Side-chain swaps in a minibinder against L-2,4-diaminobutyric acid acetyltransferase

The target is L-2,4-diaminobutyric acid acetyltransferase from Nitrospinota.

Target sequence: MDFRKPVVQDGAALYQLAKRSGNLDVNSCYHYVLLCEKFSETCVVAVDKDEPVGFITGFRDPKRQDHLFIWQIAVSEHKRKQGIARSMLNHLLRRDYDPEFQFIETTISPSNAASEALFRSLASDLQCEITVQNYFDEKLFNESGHEEEPLFRIGPLNP

Starting binder: SLEEEINKLRDDQVEGIEEAIERVRESKSYSEEQKRRVIARHRRSLEDVKESNSMEELNAFLNRNAMRR

The two are predicted to dock like this:
């Protein structure tokens, strides 16, 4: 199992991983191609024998240059027992960044206990505080039944 | 040791699920039926995690749902 930055050629595979997950809001294929090009430094692909089997998409917050925002994490169903999500997060956080990140942020809907558990486990591994605050109210979304998206924040990463 | 790592990961997951349940209970945006349904799903997950005894079982939970958005 290899972990690396994506390239534009990975975009279609990331789209298919998101689509097959059944639990993601799937963005357009163009979205994944664009992120693989523009935001490769803050994205990860997990590859098994040349096949993408997981990904992280994320970006440096343009308003707060020391904040890393994690957008999506997906792992292929048949690989879910192998700890790939934690390994991708570790790979991402070990990279050299300038400026360095002091906070990791994401939004996690209340119905997504697995993602909350993943982020709380990450904070525990890093020995960092984690906080949760109101952020995106459900009224902001067009779709009926779209959940609120509270903000989770881990940090500071480096005292 | 491996056993200590398993216990730590299990405890972290239990805490995460319990916090998710509490946020649902306190939600102003959920109907009472939505709260009941989501909490029931989380309680089932909580039981599964509490009964997990291997890294493979605990990792399966963490990777079960991709993060939305």
């Amino acid at each position: 199992m290899d972990f690396r930055k994506p390239v534009v050629q990975d975009g279609a595979a990331l789209y298919q991983l998101a689509k097959r997950s059944g639990n993601l809001d799937v963005n357009s294929c163009y979205h994944y191609v664009l992120l693989c090009e523009k935001f490769s430094e803050t994205c990860v692909v997990a590859v098994d024998k040349d096949e993408p089997v997981g990904f992280i998409t994320g970006f440096r917050d343009p308003k707060r240059q020391d904040h890393l925002f994690i957008w999506q994490i997906a792992v292929s169903e048949h690989k879910r027992k192998q700890g790939i999500a934690r390994s991708m997060l570790n790979h991402l956080l070990r990279r050299d960044y300038d400026p360095e990140f002091q906070f990791i942020e994401t939004t996690i809907s209340p119905s997504n206990a697995a993602s909350e558990a993943l982020f709380r486990s990450l904070a525990s591994d890093l020995q960092c505080e984690i906080t949760v605050q109101n952020y995106f109210d459900e009224k902001l979304f067009n779709e009926s039944g779209h959940e609120e998206e509270p903000l989770f924040r881990i940090g500071p990463l480096n005292p | 040791s491996l056993e200590e790592e398993i216990n730590k990961l299990r405890d972290d997951q239990v805490e995460g699920i319990e916090e998710a349940i509490e946020r649902v209970r306190e939600s102003k945006s959920y109907s009472e039926e939505q709260k009941r349904r989501v909490i029931a799903r989380h309680r089932r997950s909580l039981e599964d995690v509490k009964e997990s005894n291997s890294m493979e079982e605990l990792n399966a939970f963490l990777n079960r749902n991709a993060m939305r958005r």

All structures and binding outcomes here were predicted by computer, not measured.

1. The first trial combined binder swaps A20→G in helix 1 and L62→Y in helix 3. A20 had rested against target A113, and L62 against target R86, A117 and L118. The predicted effect on binding was strongly detrimental, and the binder could not be placed reliably. Glycine may have loosened the helix, or tyrosine may have crowded leucine's site.

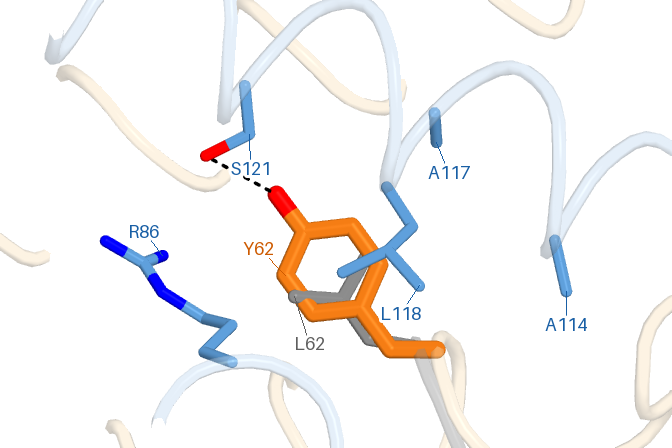
L62→Y near target R86, A117 and L118, with the old side chain gray, the new one orange and target residues blue. Dashes in these pictures mark polar contacts in a single prediction; the description keeps to bonds found in a majority of the models.

2. N65→G and M67→G changed the starting binder's tail. N65 had grazed target N23, N112, A114 and S115, while M67 lay against target I73, T106, S115 and F119. Following these swaps, the binder was predicted to bind more weakly. Its position was uncertain, but the added glycines may have made the tail too flexible.

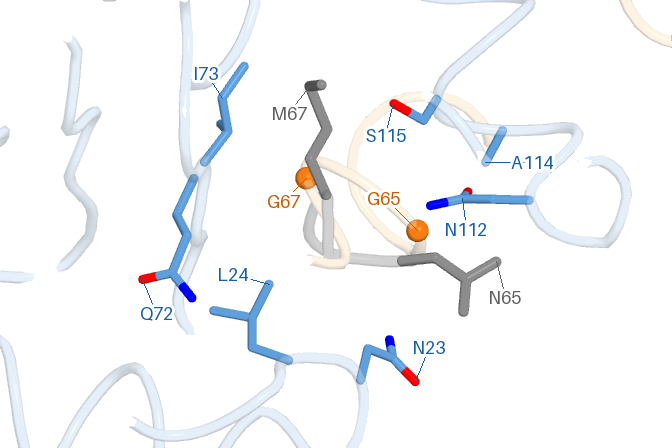
N65→G and M67→G near target I73, N112 and S115.

3. E56→N came with M67→V. E56, in helix 3, had leaned on target K81, and M67 on the patch around target I73 and F119. The pair made the modelled binding much worse, with no dependable pose. Losing a negative charge near the lysine could have mattered, though neither swap was isolated.

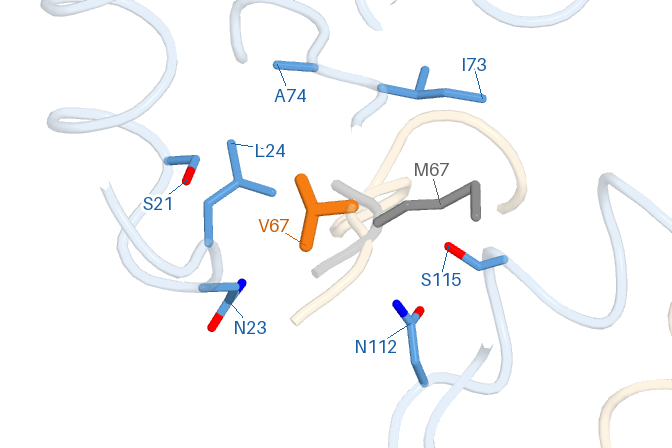
M67→V near target L24, I73 and S115.

4. A60→F altered a helix 3 residue whose backbone had hydrogen-bonded to that of target R80. The computed consequence for complex formation was a large loss. No convincing arrangement emerged, so I can only infer that the ring did not fit where the two backbones approached so closely.

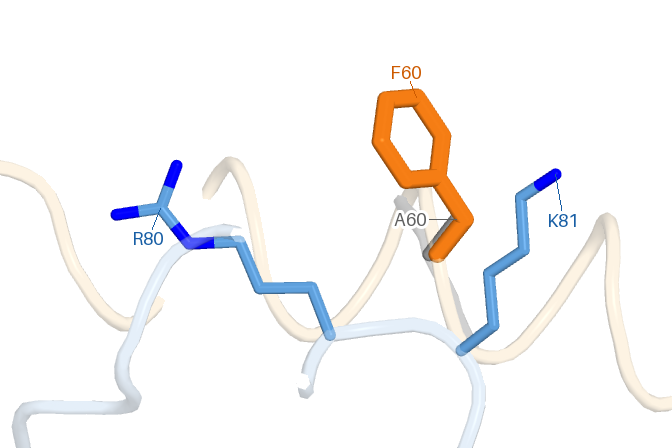
A60→F laid onto the earlier pose, beside target R80 and K81.

5. E15→D was paired with E56→Y. E15, in helix 1, had only brushed target R120, while E56 touched target K81. The predicted effect was very unfavorable, and the complex was poorly defined. Aspartate suits helices less well than glutamate, and tyrosine removed the charge near K81, so either could have contributed.

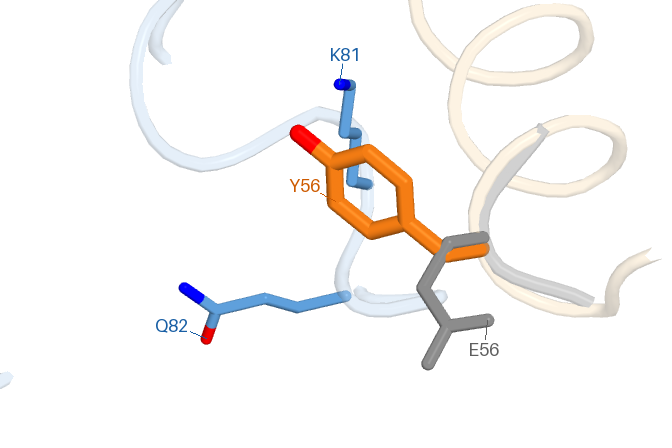
E56→Y laid onto the earlier pose, beside target K81 and Q82.

6. M55→F replaced a helix 3 residue that had scarcely reached target R86. Afterward the binder was expected to bind far more weakly and had no trustworthy placement. So faint a contact does not explain the loss; perhaps the rigid ring disturbed the binder's own packing.

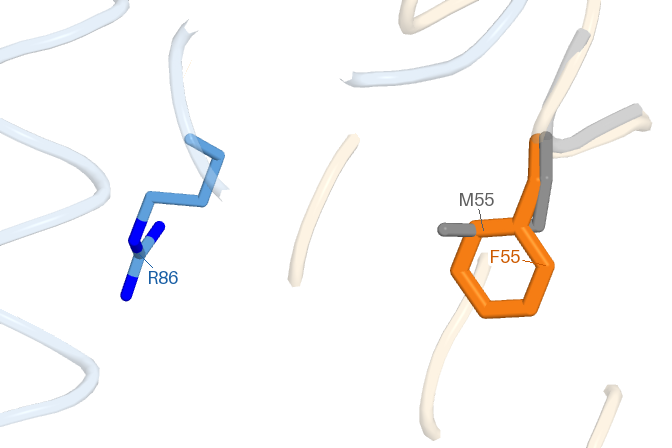
M55→F beside target R86.

7. A60→G and M67→Q changed the residue backbone-bonded to target R80 and the one lying on target I73 and F119. Together they made predicted binding much worse, leaving the pose unresolved. Glycine could still form that backbone bond, but may have destabilized the helix presenting it.

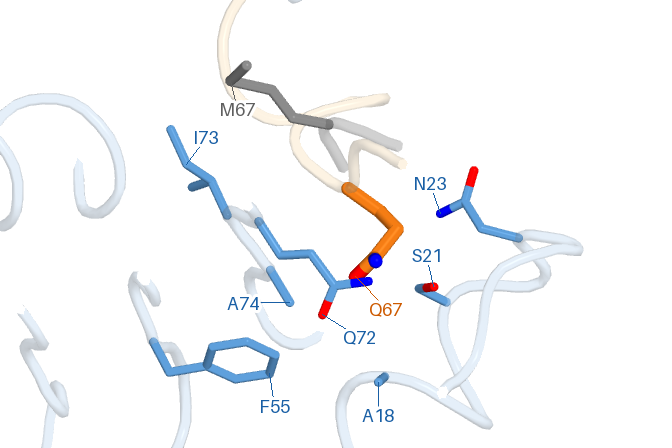
M67→Q near target N23, Q72 and I73.

8. L9→W enlarged a helix 1 side chain that had sat against target R86. For complex formation, the prediction was a steep loss, with no reliable binding mode. Tryptophan was plausibly too bulky for the space beside the arginine.

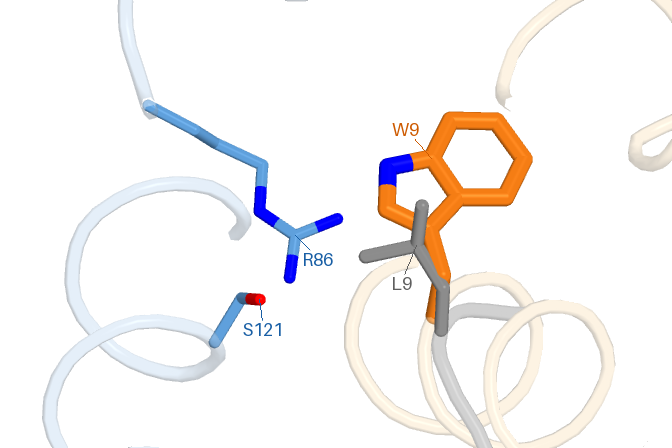
L9→W laid onto the earlier pose, near target R86 and S121.

9. N63→Y came next, in helix 3. N63 had touched target V75 and R80 and hydrogen-bonded with target R80 and A85. The computed effect on binding was detrimental, and the binder's position was again uncertain. A large ring probably could not reproduce a short polar side chain's bonds to this loop's backbone.

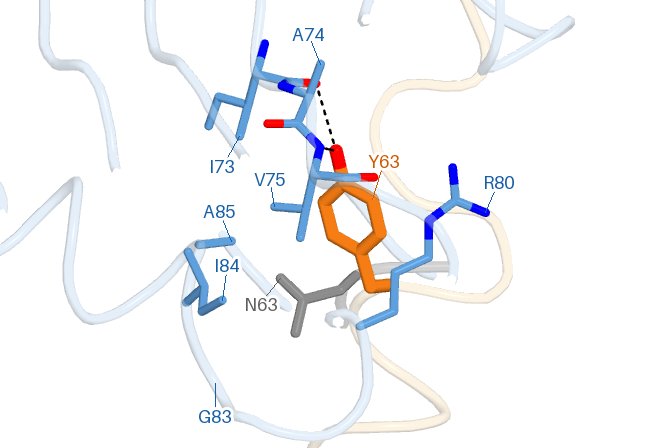
N63→Y near target V75, R80, G83 and A85.

10. G16→A and N63→D were made together, still on the starting binder. G16, in helix 1, had hardly touched target E116, A117 and R120, and N63 had bonded to target R80 and A85. Following the swaps, the binder was predicted to bind far more strongly, and this became the best design so far. A16 now packed against those same helix residues, while D63 hydrogen-bonded to the backbone of target K81, Q82, G83, I84 and A85. That loop probably offers a nest of backbone NH groups suited to a carboxylate, and alanine likely filled a gap and steadied helix 1. The credit cannot be divided between them.

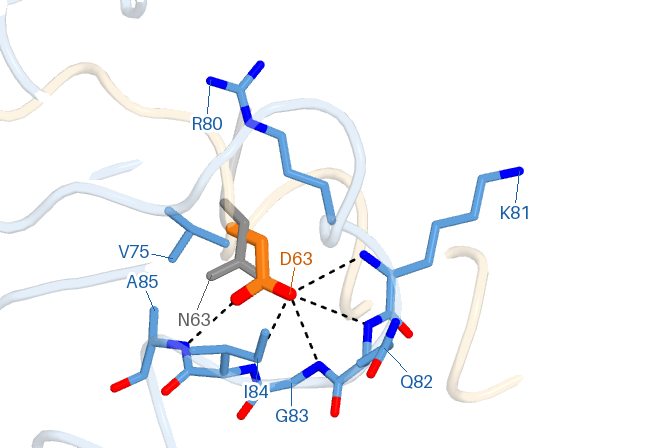
N63→D beside target V75 and the stretch from R80 to A85.

11. M67→Q was tried alone on the best design so far, where M67 contacted target Q72 and I73. It made no real difference to predicted binding and was not kept. Q67 retained only the Q72 contact, suggesting that methionine's hydrophobic packing was dispensable in this design.

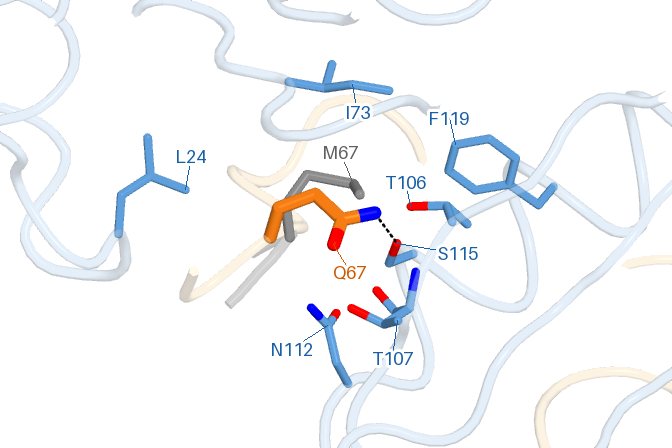
M67→Q near target I73, T106 and F119.

12. A20→D changed a residue that now lightly touched target P110, A113 and E116. The modelled consequence was a large loss of binding. D20 packed on P110 and E116 and hydrogen-bonded to the A113 backbone, while binder D12 lost contact with target S121. Repulsion between D20 and the negative E116 probably outweighed the new bond.

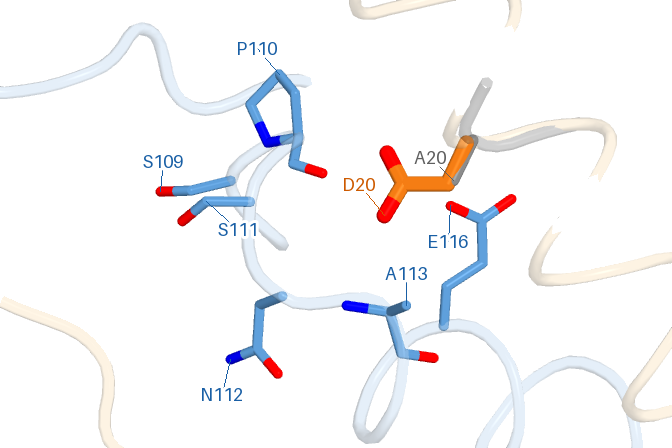
A20→D near target P110, A113 and E116.

13. M67→G removed the side chain resting on target Q72 and I73. The predicted effect was roughly neutral, and methionine stayed. G67 used its backbone to hydrogen-bond with the target I73 backbone and with target N112, and binder R68 gained a backbone bond to target Q72. Main-chain bonding may have compensated for the missing side chain.

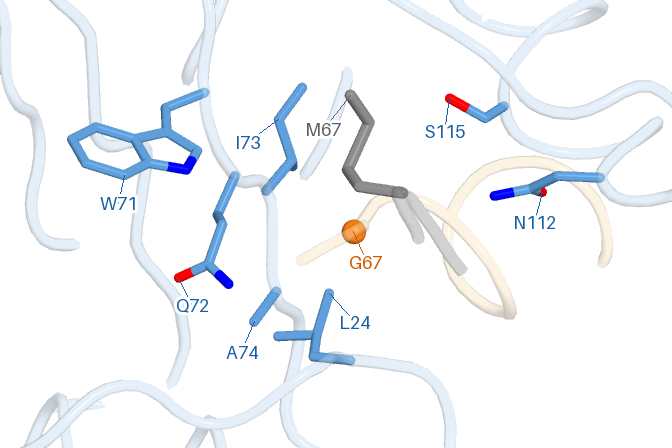
M67→G near target Q72, I73 and N112.

14. D12→Y accompanied N65→T. D12, in helix 1, had touched target S121 and hydrogen-bonded to target S124; N65 had just skimmed target I73 and A74. With both swaps, the binder was expected to bind more weakly. Y12 kept a bond to S124 but left S121, and binder K8 lost its salt bridge with target D125. T65 packed on target I73 and L118 and bonded to target S115. The disruption around helix 1 may have outweighed those gains, but neither swap was tested alone.

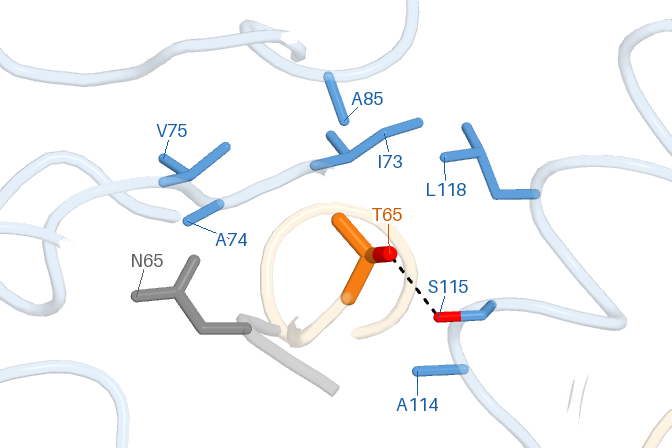
N65→T near target I73, S115 and L118.

15. N65→A trimmed that same tail residue, with its marginal contacts to target I73 and A74. It made the binder bind better in the prediction, and was carried forward. A65 settled against target S115 and L118, and binder R69 gained hydrogen bonds to target N27 and I70, although binder R23 left target F152. A small methyl group probably fitted this partly hydrophobic spot without burying a polar amide.

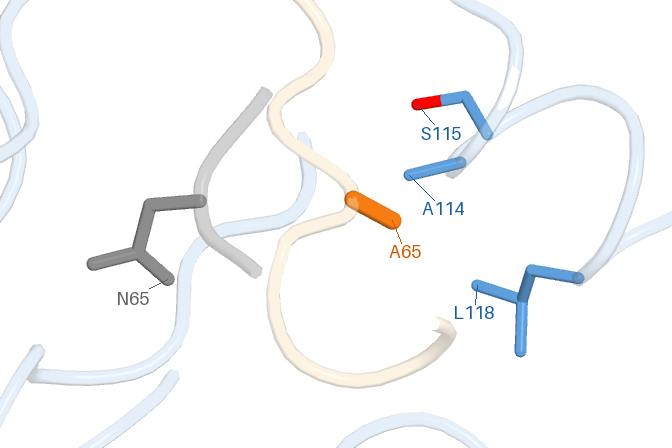
N65→A near target A114, S115 and L118, with the old binder laid onto the new pose.

16. L62→V shortened the side chain lying against target R86, A117 and L118. The computed consequence for complex formation was a loss, so leucine stayed. V62 touched the same residues, so the contacts alone do not explain it. Valine may have filled the site less fully, and its branching close to the backbone is less favorable in a helix.

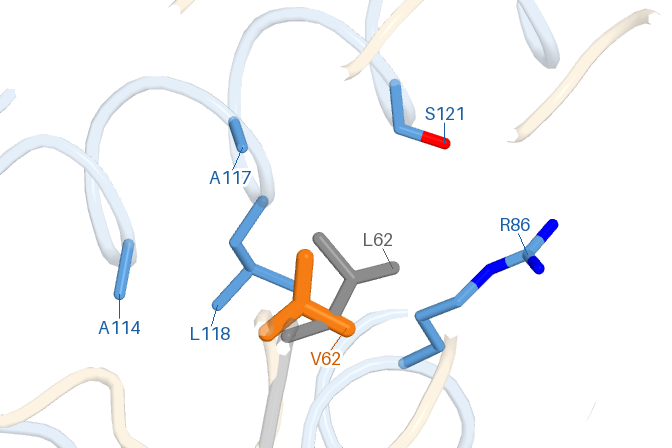
L62→V near target R86, A117 and L118.

The best design overall came from trial 15 and carried G16→A, N63→D and N65→A. It was predicted to bind far better than the starting binder, with a confidently modelled interface.

Final binder: SLEEEINKLRDDQVEAIEEAIERVRESKSYSEEQKRRVIARHRRSLEDVKESNSMEELNAFLDRAAMRR

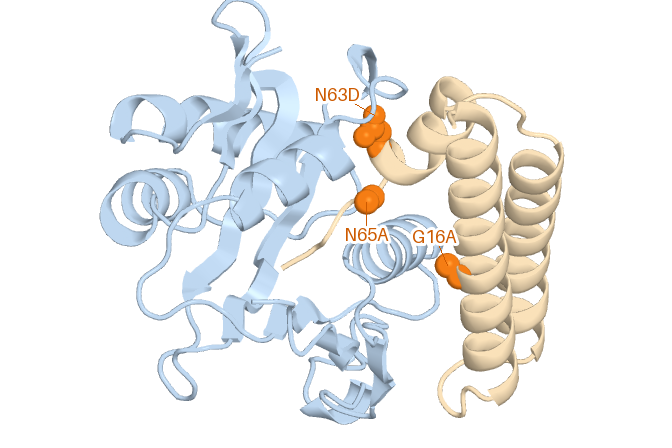
The final complex, with the target pale blue, the binder pale orange and the changed side chains A16, D63 and A65 as orange spheres.

The predictions favor a short, negative side chain at binder position 63, facing the backbone of target K81 to A85. Against the target helix from A113 to R120, they favor alanine at binder positions 16, 20 and 65 and leucine at 62, with binder F61 packing alongside. The support for D63 and A16 is joint, whereas A65 helped on its own.

Around that core, binder R23 formed a salt bridge with target E116, H42 bonded to the target P110 backbone, and the tail hydrogen-bonded to the target strand from I70 to I73. Position 67 accepted glutamine or glycine once A16 and D63 were present.

The predictions argue against a negative charge at binder position 20, valine at 62, and aromatic rings at 9, 55, 60 or 63. Glycine at 20, 60 or 65 and replacements for D12, E15 or E56 also fared poorly, but only in paired swaps, so those warnings are less certain.